# Designing a minibinder against a phage tail assembly protein

A tyrosine is the lone aromatic residue in the site studied here. It sits on a strand beside a largely nonpolar helical surface of a phage tail assembly protein from Falsiroseomonas, and the sequence shown may be just one domain. The structures, and every rise, fall or lack of change in affinity, are computational estimates rather than measurements.

Target: MTITTLKLSAPITAHGDPMTALNLRHATGRDIRECGLPYRLDSEGGIIIDSRAAHRMIAQLAAVPPSSIDQLSGPDWNNAAQAVLTMVAGQQVAAVEAALAEALGSAAGD

Starting binder: SEAQRIMARLLMDLINLADIVLERKEFKKSGGKGKDKEKRRKKLKRKLKKFEKNYDELYDEFRRKRDKFDRPFQRRAQRLFNRMDRIAEALQ

Folding the sequences together gives this model.
């Protein structure tokens, strides 16, 4: 499976060793269940980012302790969080495509 | 990066729009009547208005920053904007 590699602007320490990049594996349904969904849709149609869930998922997908993710600079953390959000949102879009196509085709035929 | 932020927002906006479409289809199929039906219709209209605002703001940002992104990103983002526009038009 393809790994997303994020170069860091400042090194962090994981397992006692310095790291200059995060390698994020593909997220699975188990990762979402364990970490939480990193975004949610509110009842008014807004989008809310769940930073704590994103933080846990970055650590889990990178295979490092959460304390290592605490060391990320703000920009590096934002880049990692956005990569996780894009990955999970992209998977959700794929999951709803068939239902969406059916709903639009059914509306036009009805 | 800025490209990743825009793409994540795009995908989440599309998910939101898909939810509106599916909710509206279920609402039209229901046999419900009266005040509760009207309240649900108005809520869906508000959600669509909010989506349209979010879409317009993000598209304006994308257009302002287009030249900062590589061509593959520009094409993927534009396809998603166009898809959302076509879906929203179908709801009319």
């Amino acid at each position: 499976m393809t790994i997303t590699t994020l170069k860091l602007s400042a090194p962090i320490t994981a397992h006692g060793d310095p790291m200059t990049a995060l390698n994020l594996r593909h997220a699975t349904g188990r990762d979402i269940r364990e970490c939480g969904l990193p975004y949610r849709l509110d009842s008014e149609g807004g989008i809310i980012i769940d930073s704590r869930a994103a933080h846990r998922m970055i650590a889990q997908l990178a295979a490092v302790p959460p304390s290592s993710i605490d060391q990320l600079s703000g920009p590096d953390w934002n880049n990692a969080a956005q990569a996780v959000l894009t990955m999970v949102a992209g998977q959700q879009v794929a999951a709803v495509e068939a239902a969406l196509a059916e709903a639009l085709g059914s509306a036009a035929g009805d | 990066s800025e490209a990743q932020r825009i793409m994540a927002r795009l995908l989440m906006d599309l998910i939101n729009l898909a939810d509106i479409v599916l909710e509206r289809k279920e609402f039209k199929k229901s046999g419900g009547k009266g005040k509760d039906k009207e309240k649900r219709r108005k809520k869906l209209k508000r959600k669509l208005k909010k989506f349209e605002k979010n879409y317009d703001e993000l598209y304006d940002e994308f257009r302002r920053k287009r030249d900062k992104f590589d061509r593959p990103f520009q094409r993927r983002a534009q396809r998603l904007f166009n898809r959302m526009d076509r879906i929203a038009e179908a709801l009319q």

The 92-residue binder lays its first helix along the target's helical surface from N79 to L104, also meeting that tyrosine, Y39, and nearby I47. Every substitution is in the binder. Each variant is made from, and compared with, the working design, meaning the best one so far.

## The two ends of the helical surface

With Q4I, predicted affinity falls sharply. Near the start of helix 1, the binder's Q4 rests against target A83 and makes a backbone hydrogen bond with target T86. No reliable complex emerges for isoleucine, whose branching close to the backbone may fit poorly here.

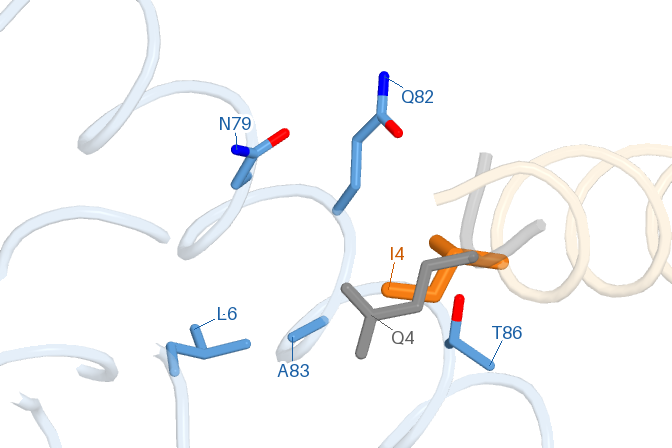
Q4I near target Q82, A83 and T86, with the old side chain gray, the new one orange and target residues blue. In every panel, a dashed line is a polar contact in that particular model; the discussion ignores those that don't recur across predictions.

R5Y/V21L/K25N also brings a large fall in predicted affinity. In the working design, R5 meets target Q82, V21 touches target L100 and L104, and K25 lies against target A103. Both ends of helix 1 change together and the binding arrangement becomes uncertain, so no single cause can be assigned.

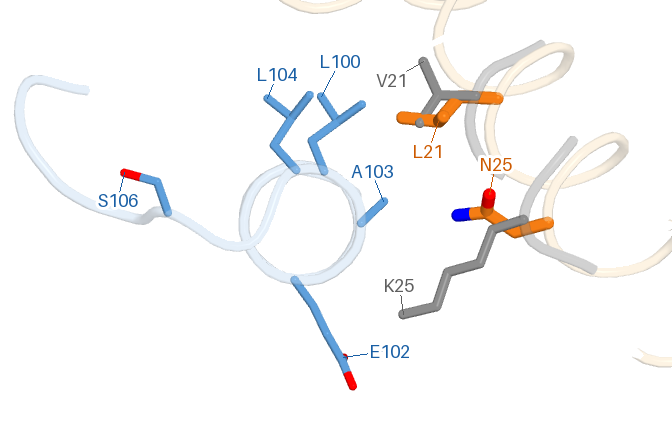
V21L and K25N near target L100, A103 and L104.

Predicted affinity falls with I87N, in helix 3. Isoleucine packs against target L104, whereas asparagine touches target L100 and hydrogen-bonds to target E97. The new bond apparently does not repay the loss of a nonpolar side chain among leucines.

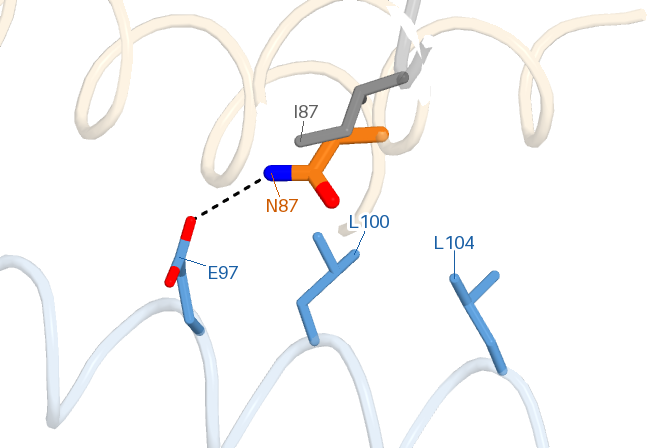
I87N beside target E97, L100 and L104.

K25R leaves predicted affinity essentially unchanged, and lysine stays. Arginine keeps the contact with target A103 and also reaches target E102. Both side chains are long and positively charged, and seem interchangeable at this edge.

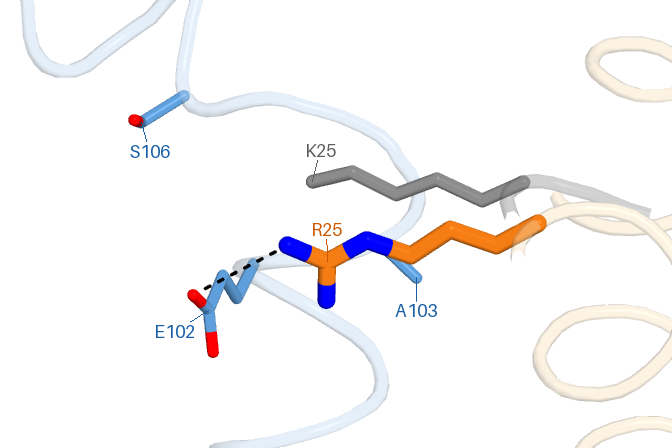
K25R beside target E102 and A103.

## The strands and the helix beside them

For R5E/M12Q/K25E, predicted affinity falls steeply, and the complex cannot be modelled with confidence. The binder's M12 ordinarily covers target Y39, I47 and I49, a nonpolar patch that may suit glutamine poorly. The charge reversals facing target Q82 and A103 could also be responsible.

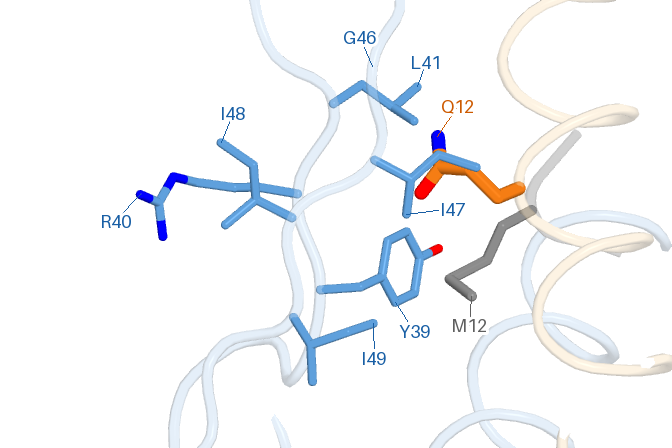
M12Q, with the variant laid onto the earlier design's pose, near target Y39, I47 and I49.

L11Q/M12L/D56K makes predicted affinity fall. Glutamine at 11 keeps target A89 and G90 but loses T86 and V93, perhaps because an amide suits this surface less than leucine does. Leucine at 12 trades target I49 for A89, while position 56, in helix 2, has no lasting target contact before or after.

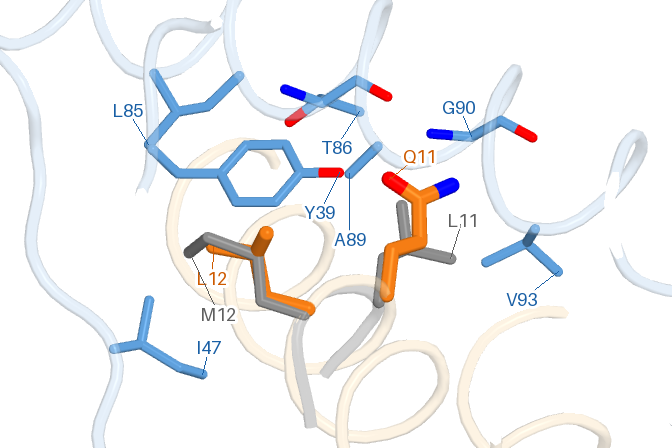
L11Q and M12L among target Y39, I47, T86, A89, G90 and V93.

A large fall in predicted affinity follows S1T/A8Q/N16H. In the working design, S1 makes backbone hydrogen bonds with target N79 and Q82, A8 sits against target L85 and T86, and N16 touches target L41 while bonding to the backbone of target G45. The variant has no dependable placement to show which change matters.

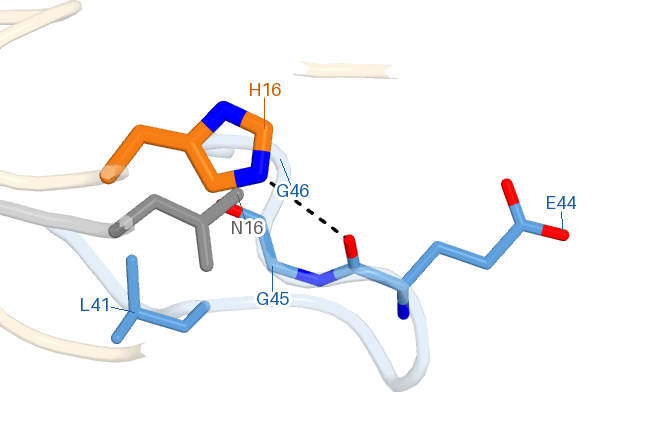
N16H near target L41, E44 and G45.

With M12L alone, predicted affinity rises, and this becomes the working design. Leucine retains target Y39 and I47 and exchanges I49 for A89, while the binder's K43 and K50 gain contacts with target S43 and G45. A less flexible nonpolar side chain may fit the patch better. This also suggests that the earlier fall with L11Q/M12L/D56K comes from one of its other substitutions.

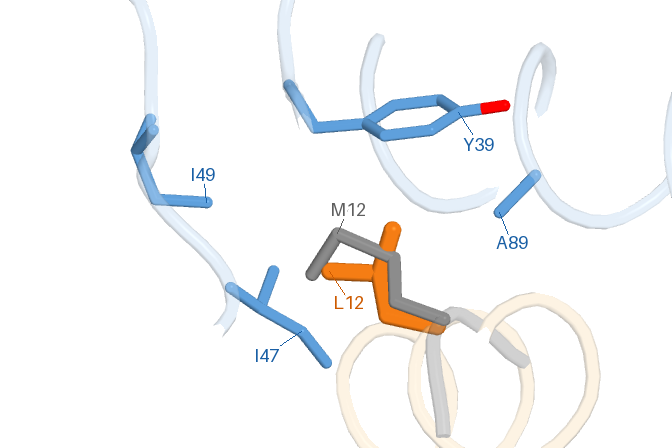
M12L among target Y39, I47, I49 and A89.

## The loop and the helical surface

Predicted affinity falls heavily with D19L/R46K/K47Q. Leucine at 19 packs on target L41, which aspartate only grazes. In helix 2, lysine at 46 preserves the salt bridge to target E44, and glutamine at 47 touches E44 and bonds to the backbone of target S43. The binder's K50 leaves target G45, but the contacts hardly explain so large a fall.

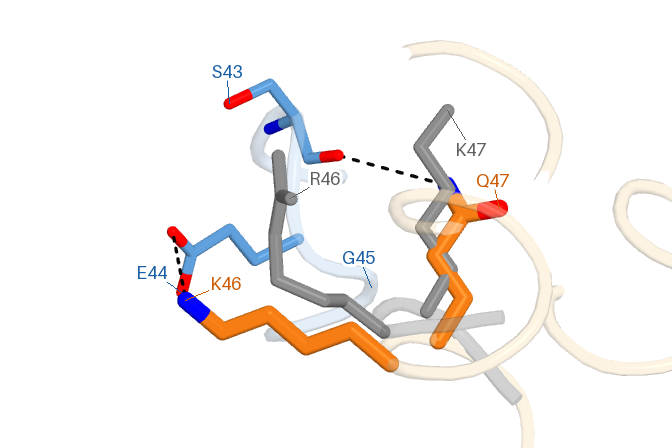
R46K and K47Q facing target S43, E44 and G45.

Q4L/K25V/K43E gives a fall in predicted affinity. Leucine at 4 meets target I47 in place of A83 and T86. Valine at 25 no longer holds target A103, and glutamate at 43 loses target S43, possibly repelled by the neighbouring target E44. Any of these losses could contribute.

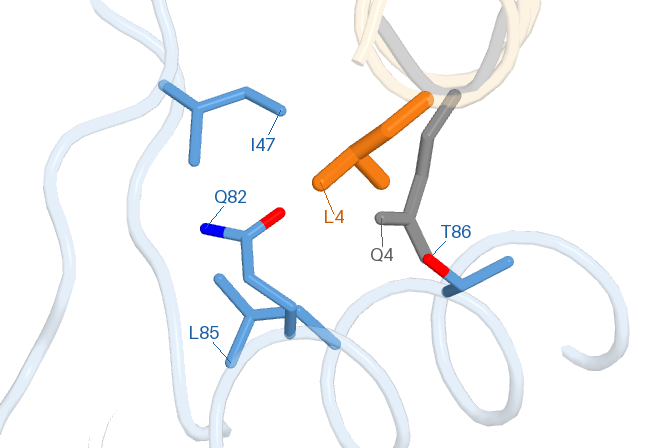
Q4L, with the old binder laid onto the new pose, near target I47, Q82, L85 and T86.

Under L11G/N16Q/K25L, predicted affinity falls a long way, leaving no trustworthy model of the complex. Glycine removes the side chain covering target T86, A89 and G90, and tends to destabilize helices. Lengthening N16 may also disturb its bond to target G45, and the effect of leucine facing target A103 cannot be separated out.

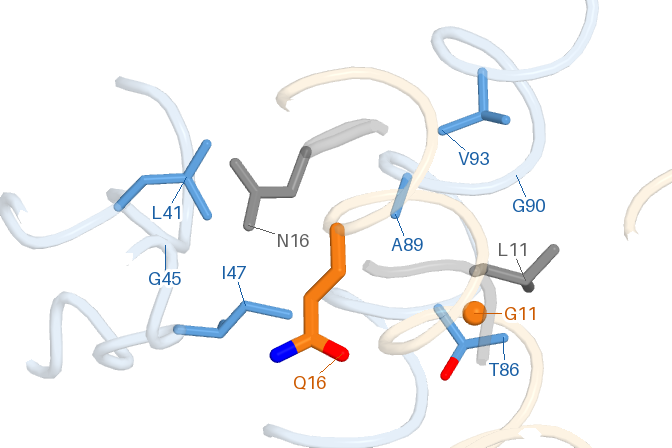
L11G and N16Q near target L41, G45, T86, A89 and G90.

## The groove between strands and helix

With A8F, predicted affinity rises, and the substitution is carried forward. In the working design, alanine touches only target T86. Phenylalanine reaches from target Y39 and I47 across to Q82, L85, T86 and A89. Its ring probably fills a nonpolar groove that alanine leaves open, outweighing the contacts that binder L11, L12 and N16 give up.

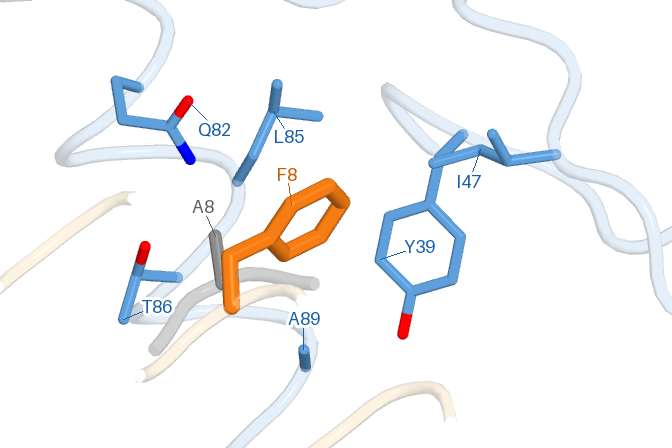
A8F among target Y39, I47, Q82, L85, T86 and A89.

F8K/V21I/R46P makes predicted affinity fall sharply, with no credible bound structure. Lysine replaces the ring beside target Y39 with a charge, and isoleucine enlarges the side chain facing target L100. Proline removes the salt bridge to target E44 and may distort helix 2. The ring and proline changes are both plausible causes, but neither is isolated.

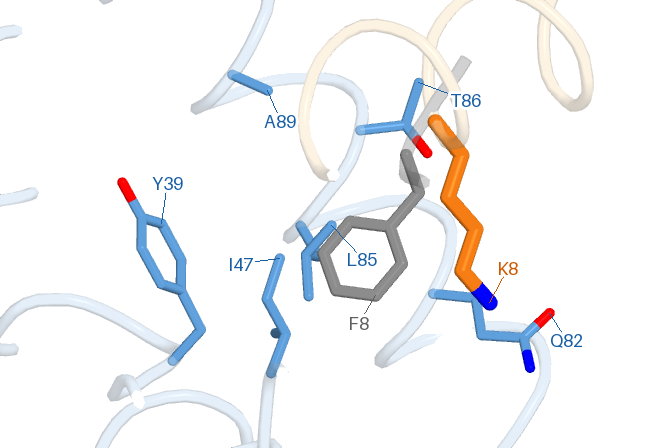
F8K among target Y39, I47, L85 and A89.

For L11M/R76E/A90V, predicted affinity rises, and all three enter the working design. Methionine keeps target A89, G90 and V93 and recovers T86. In helix 3, valine at 90 packs against target L104, which alanine scarcely reaches, and position 76 stays without a lasting target contact. Fuller nonpolar packing may explain the gain despite lost backbone hydrogen bonds at binder S1 and Q4, though no substitution can be credited alone.

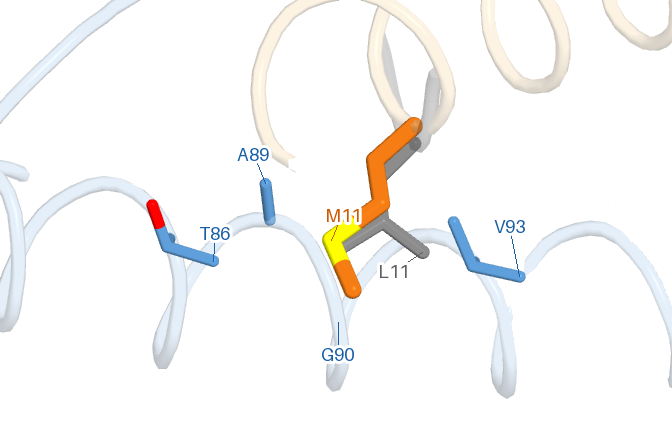
L11M against target T86, A89, G90 and V93.

## The middle and start of the binder's first helix

L10A/N16M/V21A produces a large fall in predicted affinity. Methionine at 16 loses target L41 and the hydrogen bond to target G45, while alanine at 21 only brushes target V96 and L100. Position 10 has no steady target contact either way. The binder shifts and its F8 leaves target Y39 and I47, suggesting that these changes disturb packing farther along the helix.

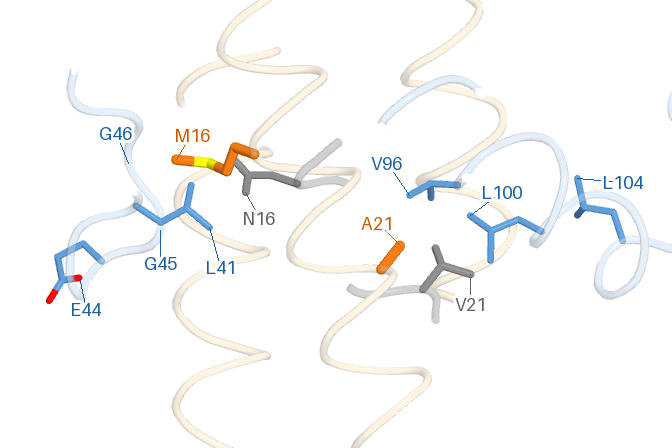
N16M and V21A near target L41, G45, V96 and L100.

Predicted affinity also falls steeply with I15Y/N16Y/K25Y. Tyrosine at 15 keeps target Q92, V93 and V96 but loses L41, and tyrosine at 16 has no lasting hold on the target. At 25, the contact and hydrogen bond with target A103 survive, and L104 is added. The losses suggest that rings fit poorly at 15 or 16.

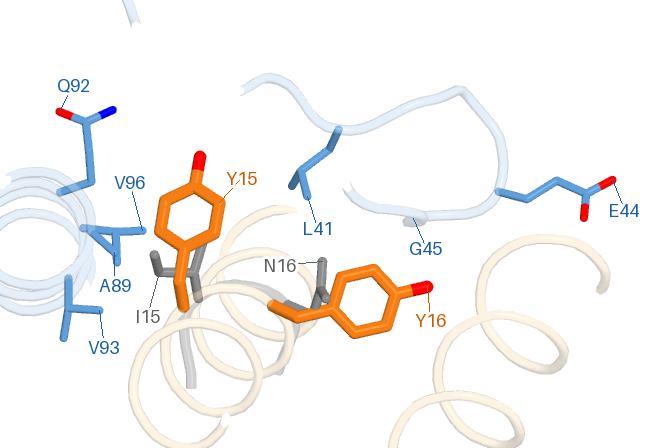
I15Y and N16Y near target L41, G45, Q92, V93 and V96.

With I15L, predicted affinity falls. Isoleucine spans target L41, Q92, V93 and V96, whereas leucine gives up L41 and V96 for Y39. The binder's F8 and M11 also lose target I47 and T86, respectively. Since the two side chains are isomers, shape is the likely difference.

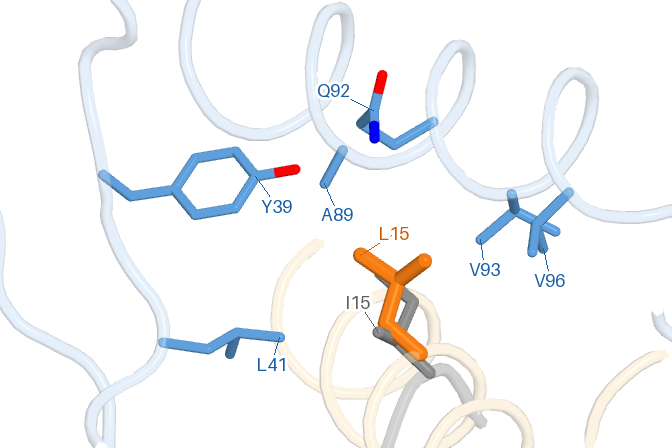
I15L among target Y39, L41, Q92, V93 and V96.

Q4I, now made in the current working design, again makes predicted affinity fall sharply. Glutamine here lies against target Q82, A83 and T86, and isoleucine yields no reliable complex. With leucine also part of an unfavorable variant, this partly polar spot seems to prefer glutamine to a branched hydrocarbon.

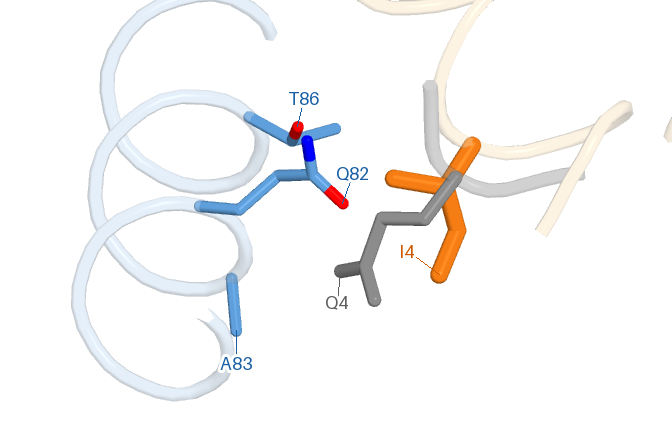
Q4I near target Q82, A83 and T86.

When N16M is made alone, predicted affinity falls. Methionine still touches target G45, but loses L41 and cannot make asparagine's hydrogen bond to the G45 backbone. A short amide appears to suit this spot, consistent with the falls in variants carrying histidine, glutamine or tyrosine. The fall is smaller than with L10A/N16M/V21A, so the alanines probably add to that loss.

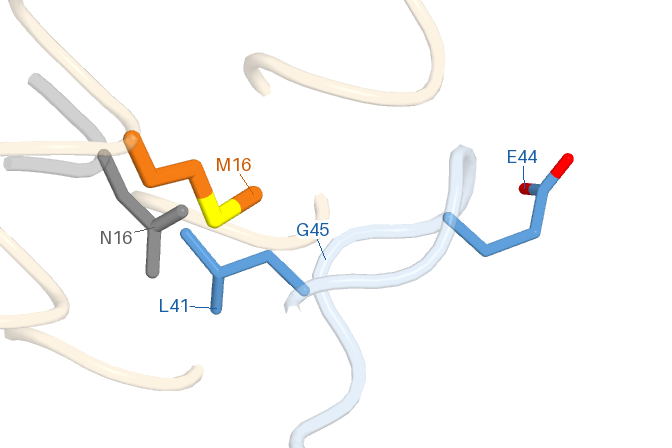
N16M beside target L41, E44 and G45.

## What this target wants from a binder

The best design overall carries A8F/L11M/M12L/R76E/A90V. Its predicted affinity is far above that of the start, and its interface is modelled with confidence.

Final binder: SEAQRIMFRLMLDLINLADIVLERKEFKKSGGKGKDKEKRRKKLKRKLKKFEKNYDELYDEFRRKRDKFDRPFQREAQRLFNRMDRIAEVLQ

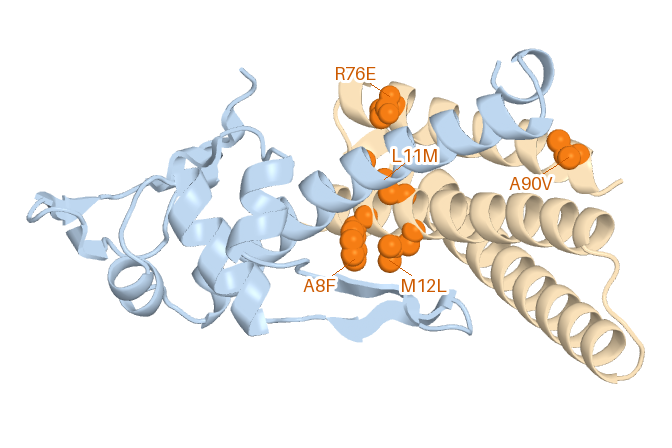
The whole final complex, with the target pale blue, the binder pale orange and side chains that differ from the start as orange spheres.

The predictions favor a nonpolar face on the binder's first helix. Position 8 suits phenylalanine between target Y39, I47 and L85, position 12 suits leucine against target Y39 and I47, and position 15 suits isoleucine bridging target L41 and V96. Isoleucine at 87, near the target's leucines, is preferred to asparagine. Methionine at 11, over target A89 and G90, and valine at 90, against target L104, are supported only as part of a combined change.

Around that face, the predictions favor keeping binder Q4 beside target T86 and binder N16 bonded to target G45. Position 25 accepts lysine or arginine. Binder R46 and R83 form salt bridges with target E44 and E97, although their separate value is untested.

The changes to avoid are isoleucine at 4, leucine at 15, methionine at 16 and asparagine at 87. Combined variants also caution against polar or charged residues at 8, 11 and 12, glycine at 11, and rings at 15 and 16.